Reading a nanobody interface with SycN

The starting design is a nanobody of 118 residues, modelled with all three CDR loops and part of its framework against a face built largely of strands. Its target is SycN, a type III secretion chaperone from Gammaproteobacteria.

Target sequence: MGIELVLDELAYLWGIPLSLEKGAIQIIGKDGSEWFLECPDDSGLLTIHTSLGLRPETVKEYQYWLSLNTNRSKLSFSWVGLQKGIVCLGVSLPSEFLDATLLSNLFDNLYELRENLIQH

Starting nanobody: EVQLQESGGGLVQAGGSLRLSCAASGSISSIYMMGWYRQAPGKQREVVAVIFSNGLTLYVDSVKGRFTISRDNAKNTVYLQMNSLKPEDTAVYYCNVVLYGPPLRQEWGKGTLVTVSS

Predicted structure:
């Protein structure tokens, strides 16, 4: 209930429809980047995540990406993970803490962070 | 895997204070976020407060200014300091951790009862 109202407000602000299908929304950014917003009914958590399109191949590369999770100055409250061998970036929190402004800011912050991580 | 052990619940008069503790053990380097939830009789479990690995905290409005979540990284323990307790705070309080993914996984403690008498 609450998250559906938040998504309705965000859809109005962004001028695009945002409706959960099987607990998720896919959003394509202007640059072609692929974003997912997930809010499974039984978890209580909302997750935003995106693929960086990078596939680590060595132990050192895996360690680099996963060790970023301890770098507070770089990731703030974001996380880095691997999905099917591809680096992904996201943020997760209880949906009760969200409003449309915070949700929009989370997307903007993740987009900026994604661009920084890909360029380096 | 992460195992959670809560302590600190009990009976207290309205206006009183309690401090809840939750010690985490096991694969603790995989913890993204820790938190406290509560479930009052006949109600759904609800989030109270969370603390991220970077130290950022969030609270629901009903407890802001009264409750403080904190963590001791050396002991891998999260605390909930509850001040100015009200009868409506009566609930079983559960410790929660969210582990890095994907997929992100949650682990729950068994809960500790807090009863606030008028």
């Amino acid at each position: 209930m609450g998250i559906e109202l938040v998504l309705d407000e965000l859809a109005y602000l962004w001028g695009i429809p945002l409706s959960l299908e099987k607990g998720a929304i896919q959003i394509i950014g202007k640059d072609g980047s692929e974003w997912f917003l997930e809010c499974p009914d039984d978890s209580g958590l909302l997750t935003i995540h995106t693929s960086l399109g990078l596939r680590p191949e060595t132990v050192k590369e895996y360690q680099y990406w996963l060790s970023l999770n301890t770098n507070r100055s770089k990731l703030s409250f974001s996380w880095v993970g691997l999905q099917k061998g591809i680096v992904c970036l996201g943020v997760s929190l209880p949906s009760e803490f969200l409003d449309a402004t915070l949700l929009s800011n989370l997307f903007d912050n993740l987009y900026e962070l994604r661009e920084n991580l890909i360029q380096h | 895997e992460v195992q959670l052990q809560e302590s600190g619940g009990g009976l207290v008069q309205a206006g009183g204070s309690l401090r809840l503790s939750c010690a985490a053990s096991g694969s603790i380097s995989s913890i993204y976020m820790m938190g406290w939830y509560r479930q009052a009789p006949g109600k759904q479990r609800e989030v109270v407060a969370v603390i991220f690995s970077n130290g950022l905290t969030l609270y629901v409005d009903s407890v802001k200014g009264r409750f403080t979540i904190s963590r001791d990284n050396a002991k891998n323990t999260v605390y909930l300091q509850m001040n100015s307790l009200k009868p409506e705070d009566t609930a079983v309080y559960y410790c929660n951790v969210v582990l890095y993914g994907p997929p992100l996984r949650q682990e729950w403690g068994k809960g500790t009862l807090v009863t606030v008498s008028s």

Numbering runs sequentially along each chain and follows no antibody scheme. The binder's CDR1 meets the middle of the site, near target W79, S92 and P94. CDR2 faces target R72, S76 and F77, and joins the framework in covering F97. CDR3 stretches across target S43, L45, N69, W79 and the neighbourhood of G81.

Every structure here, and every gain, loss or lack of change, is an estimate from computation rather than a measurement. Each candidate carries mutations in the binder and is compared with the parent, the leading design at that point.

The first candidate is L58G, in CDR2, where leucine rests against target F97. Predicted affinity decreases sharply. Glycine hardly reaches F97, and binder V60 loses its contact with that ring too. The leucine probably anchors a shared hydrophobic patch.

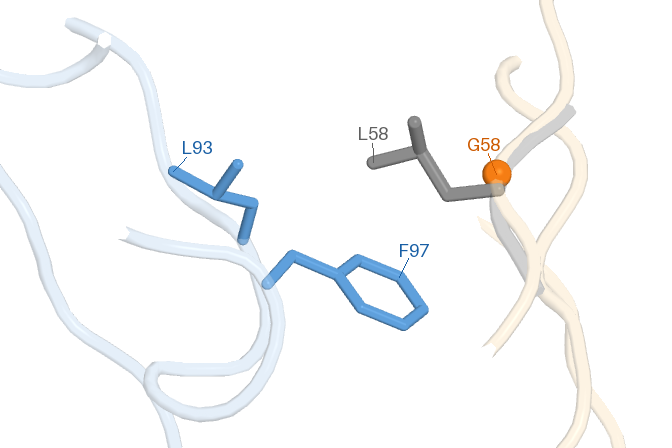
L58G near target L93 and F97, with the old side chain in gray, the new one in orange and target residues in blue. These views use one predicted model apiece and draw its polar contacts as dashes; only those that persist from model to model count as bonds in the text.

Next come F52L and Y59E together, both in CDR2. F52 lies against target F77, while Y59 only grazes F97. This candidate is predicted to bind better and becomes the parent. L52 touches target F77 and L93, and E59 stays marginal. Binder S53 gains a side-chain hydrogen bond and close contact with target R72, P102 reaches W79, and L56 leaves F77. The loop may settle more comfortably, but neither mutation can be credited alone.

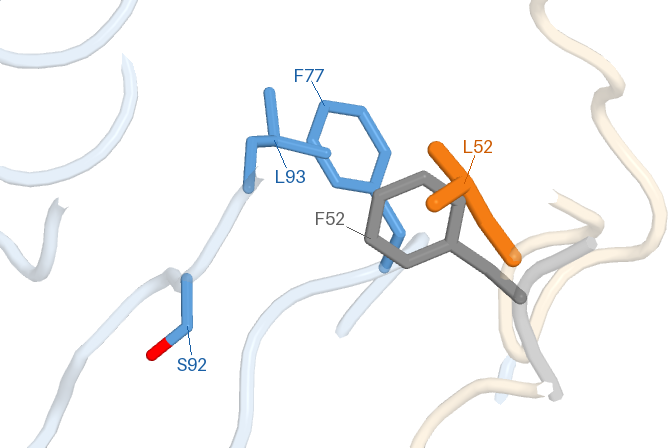
F52L beside target F77, S92 and L93.

Another pair combines S53K in CDR2 with L104Q in CDR3. The serine hydrogen-bonds to target R72, and the leucine lies on W79. Predicted affinity decreases. K53 finds no stable partner, and binder N54 loses a hydrogen bond to target S76, although Q104 touches L45, T47 and S92 and hydrogen-bonds to W79. Lysine beside arginine may be repulsive, or glutamine may be costly to bury; the pair cannot separate these explanations.

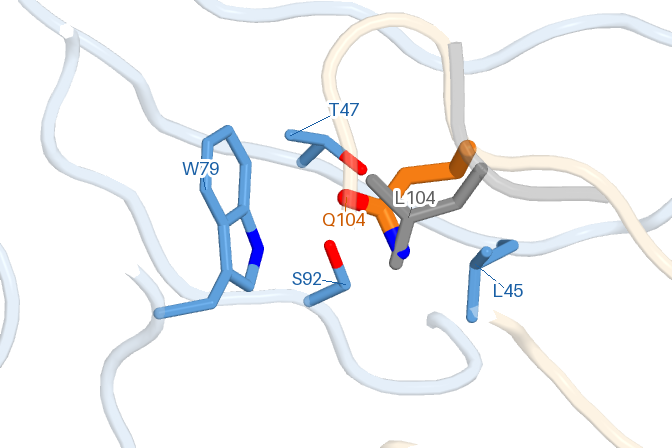
L104Q among target L45, T47, W79 and S92.

Y100F alters a CDR3 tyrosine that sits against target N69 and W79. Predicted affinity is essentially unchanged, and the parent stays. Phenylalanine keeps both contacts, suggesting that the hydroxyl contributes little here.

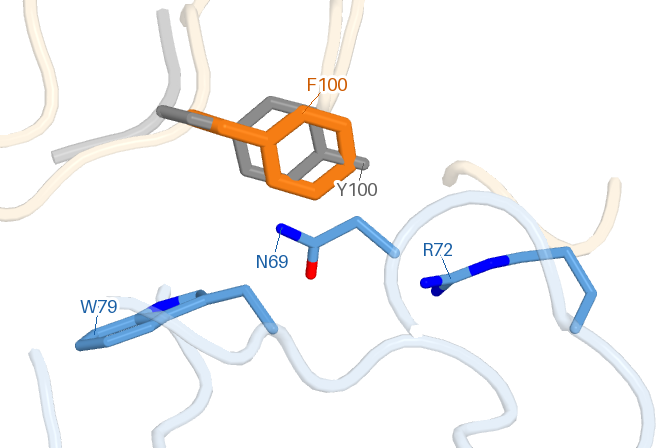
Y100F near target N69, R72 and W79.

Y100N replaces the same ring, on target N69 and W79, with a small amide. The candidate is predicted to bind worse. Asparagine retains N69 but no longer reaches W79. Taken with the phenylalanine result, this points to the ring as the useful part.

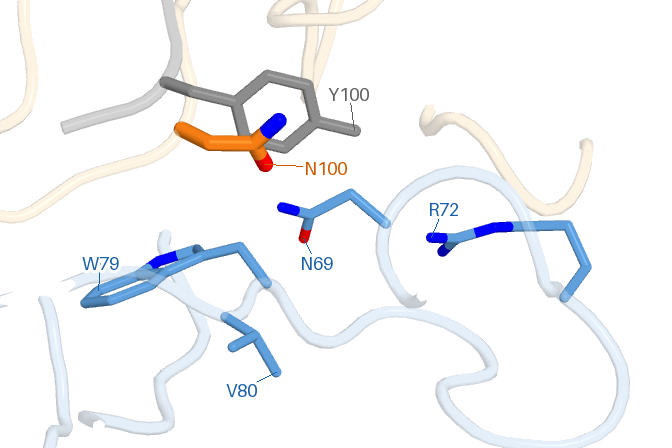
Y100N with target N69, R72, W79 and V80.

In CDR2, N54I exchanges an asparagine that hydrogen-bonds to target S76 and touches F77. A large decrease in predicted affinity follows. Isoleucine contacts R72, S76 and F77, but the bond to S76 disappears, as does the one between binder S53 and target R72. Nonpolar contact apparently cannot replace this polar network.

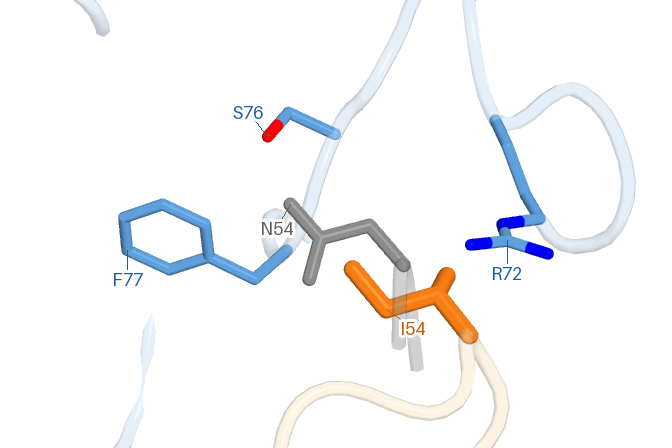
N54I beside target R72, S76 and F77.

Q106G removes a CDR3 side chain that hydrogen-bonds to the backbone of target S43 and leans on L45. This candidate is predicted to bind worse. Glycine makes no lasting contact, so the likely cost is a lost attachment at this edge, perhaps with added loop flexibility.

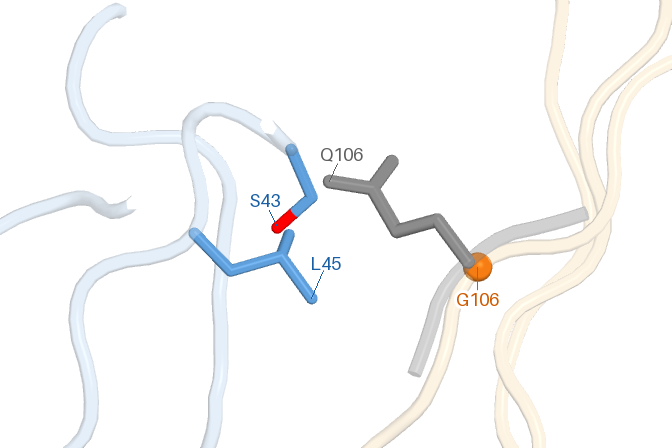
Q106G near target S43 and L45.

In CDR1, Y32I replaces a tyrosine that hydrogen-bonds to the backbone of target F77 and S92 while nestling against W79 and S92. Predicted affinity decreases steeply. Isoleucine keeps only the W79 contact. It is shorter and has no hydroxyl, so it presumably cannot satisfy the backbone groups that tyrosine reaches.

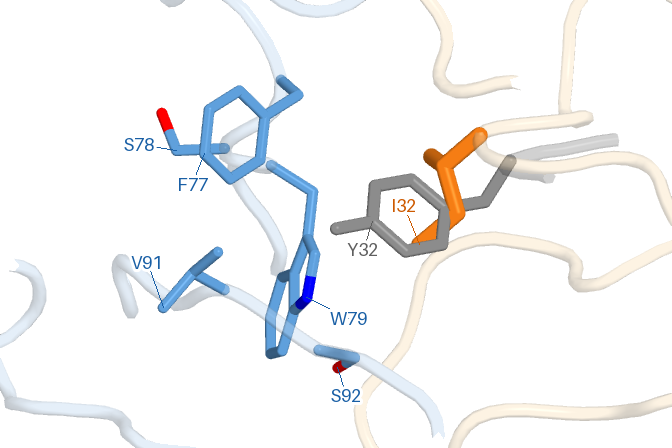
Y32I with target F77, S78, W79, V91 and S92.

The following candidate joins Y32I to Y100F, changing both the tyrosine bonded to target F77 and S92 and the one against N69 and W79. It is predicted to bind much worse. I32 again touches only W79, while F100 preserves its contacts. Binder V50 also loses target P94, and P102 loses L82. The single mutations suggest that Y32I accounts for most of the decrease.

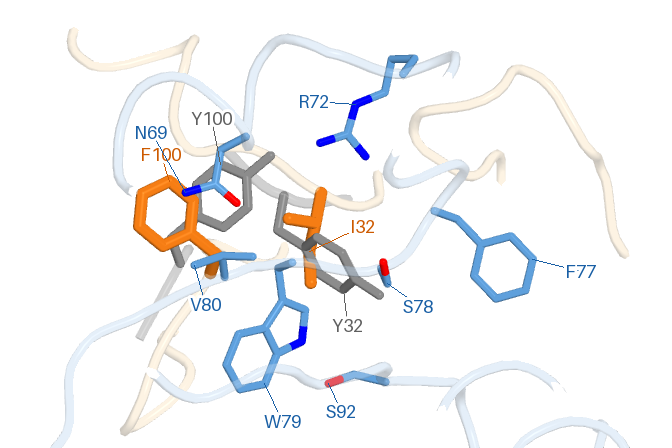
Y32I and Y100F near target N69, R72, F77, W79 and S92.

L58W puts a larger side chain where the CDR2 leucine meets target F97. Predicted affinity decreases greatly. Tryptophan touches both L93 and F97, but binder S53 loses close contact with target R72, and N54's hydrogen bond moves from the side chain of S76 to its backbone. The bulk may displace CDR2. Since glycine also fares poorly, this position seems to need an intermediate size.

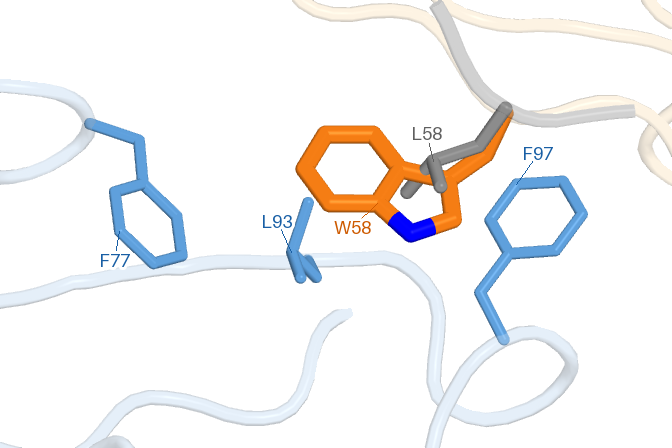
L58W beside target F77, L93 and F97.

L104M changes the CDR3 leucine lying on target W79. Predicted affinity increases, and this candidate becomes the parent. Methionine keeps W79 and also reaches S92. Its flexible, unbranched chain probably follows the surface more closely while remaining nonpolar, unlike the earlier glutamine.

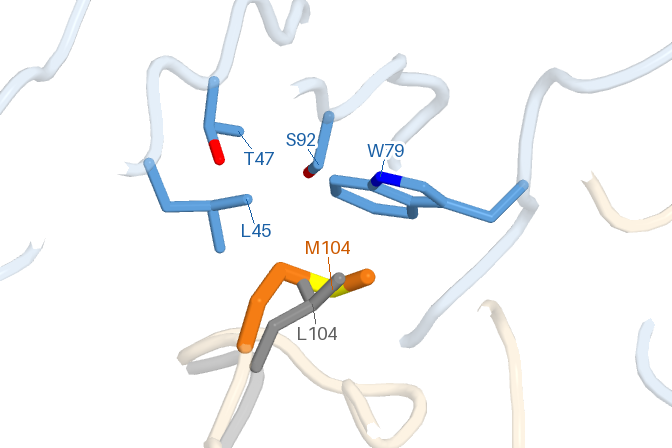
L104M among target L45, T47, W79 and S92.

The next candidate combines L52F in CDR2 with P102E in CDR3. L52 touches target F77 and L93, and the proline fits against W79, G81, L82, Q83 and C88. It is predicted to bind far worse. F52 keeps both of leucine's partners, though binder S53 loses close contact with target R72. E102 retains only Q83 and adds a hydrogen bond to the backbone of K84. Losing proline's snug fit and rigidity is a plausible cause, but neither mutation is tested alone.

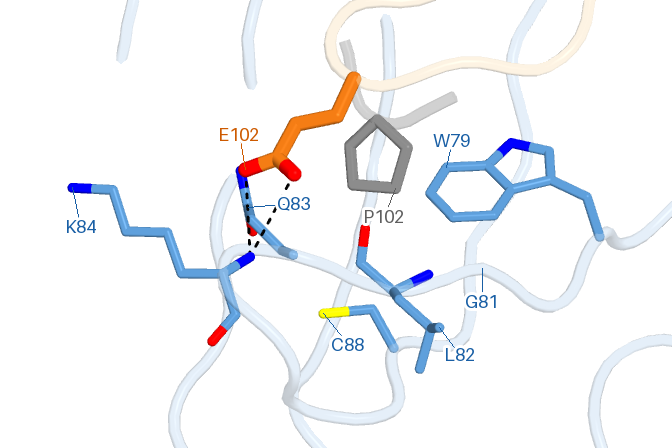
P102E near target W79, G81, L82, Q83, K84 and C88.

Y32T offers a short, hydroxyl-bearing side chain in place of the tyrosine that links target F77, W79 and S92. Predicted affinity decreases markedly. Threonine touches only W79. In CDR3, P102 loses target G81 and L82, and Q106 loses its bond to S43. A hydroxyl seems to help only if it is held far enough out.

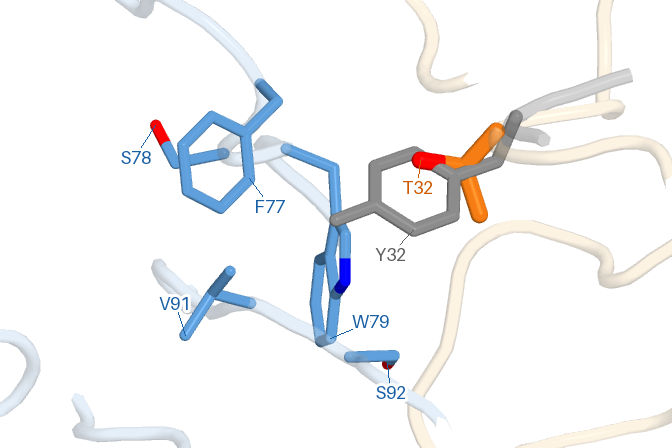
Y32T with target F77, S78, W79, V91 and S92.

Y32S and L58W together replace the tyrosine bonded to target F77 and S92 and the leucine against F97. The candidate is predicted to bind much worse. Its modelled placement is too uncertain for contacts to be read. Earlier changes at each position were unfavorable, so both may contribute.

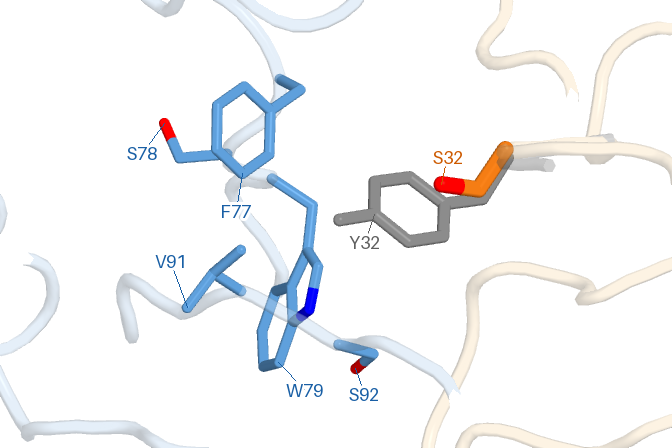
Y32S laid onto the parent's pose, with target F77, S78, W79, V91 and S92.

Y32N tries an amide in place of the tyrosine's ring and its bonds to the backbone of target F77 and S92. The decrease in predicted affinity is large. Asparagine merely brushes F77, W79 and S92, and binder M33 loses target L93. Hydrogen-bonding ability without reach again appears insufficient.

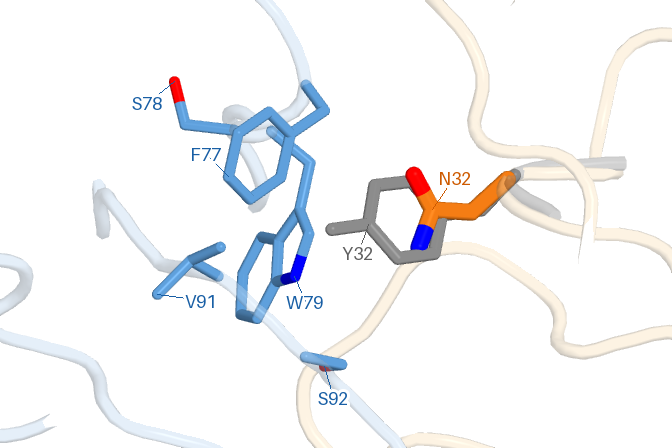
Y32N with target F77, S78, W79, V91 and S92.

M104K places a charge where the CDR3 methionine lies against target W79 and S92. This candidate is predicted to bind far worse. Lysine leaves both and touches L45 instead, while binder S53 loses its hold on target R72. The two side chains are similar in length, so the likely problem is the cost of burying a charge beside the tryptophan.

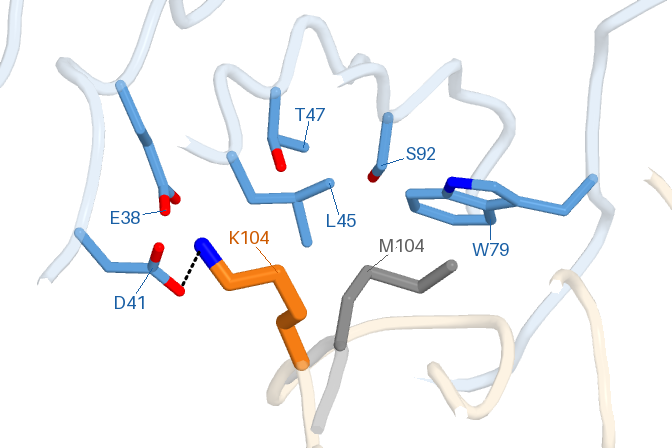
M104K near target E38, D41, L45, T47, W79 and S92.

The best design overall carries F52L, Y59E and L104M. It has a confidently modelled interface and is predicted to bind far better than the starting nanobody.

Final nanobody: EVQLQESGGGLVQAGGSLRLSCAASGSISSIYMMGWYRQAPGKQREVVAVILSNGLTLEVDSVKGRFTISRDNAKNTVYLQMNSLKPEDTAVYYCNVVLYGPPMRQEWGKGTLVTVSS

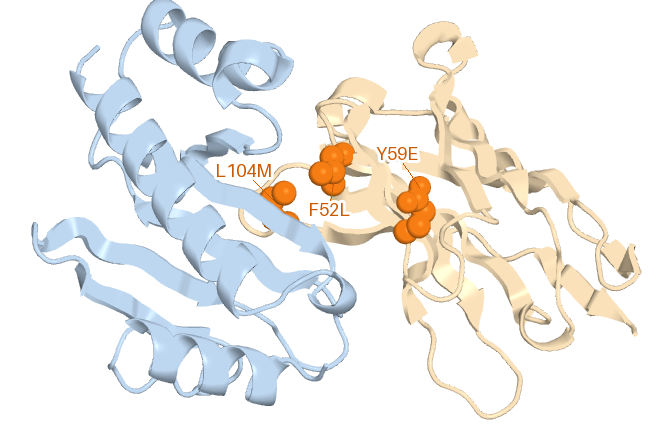
The final complex, with the target in pale blue, the binder in pale orange and side chains that differ from the start as orange spheres.

For this face of SycN, the predictions favor a binder that surrounds target W79 with well-fitted, uncharged side chains. Binder position 32 calls for tyrosine, which combines a ring with a hydroxyl that reaches the target backbone. Position 100 suits an aromatic ring, with or without the hydroxyl, and position 104 suits methionine. Proline at 102 looks worth keeping, although that evidence comes from a paired change.

Around target F77, L93 and F97, the predictions favor medium-sized hydrophobic residues: leucine at binder position 58, and leucine at 52 as tested alongside E59. At the edges they favor polar partners, with binder S53 facing target R72, N54 facing S76 and Q106 facing the backbone of S43. The changes to avoid are shortening binder positions 32, 100 or 106, making 58 very small or very large, making 54 hydrophobic, and putting a positive charge at 104 or possibly 53. Additional contacts are a poor guide when they come at the expense of these hydrogen bonds.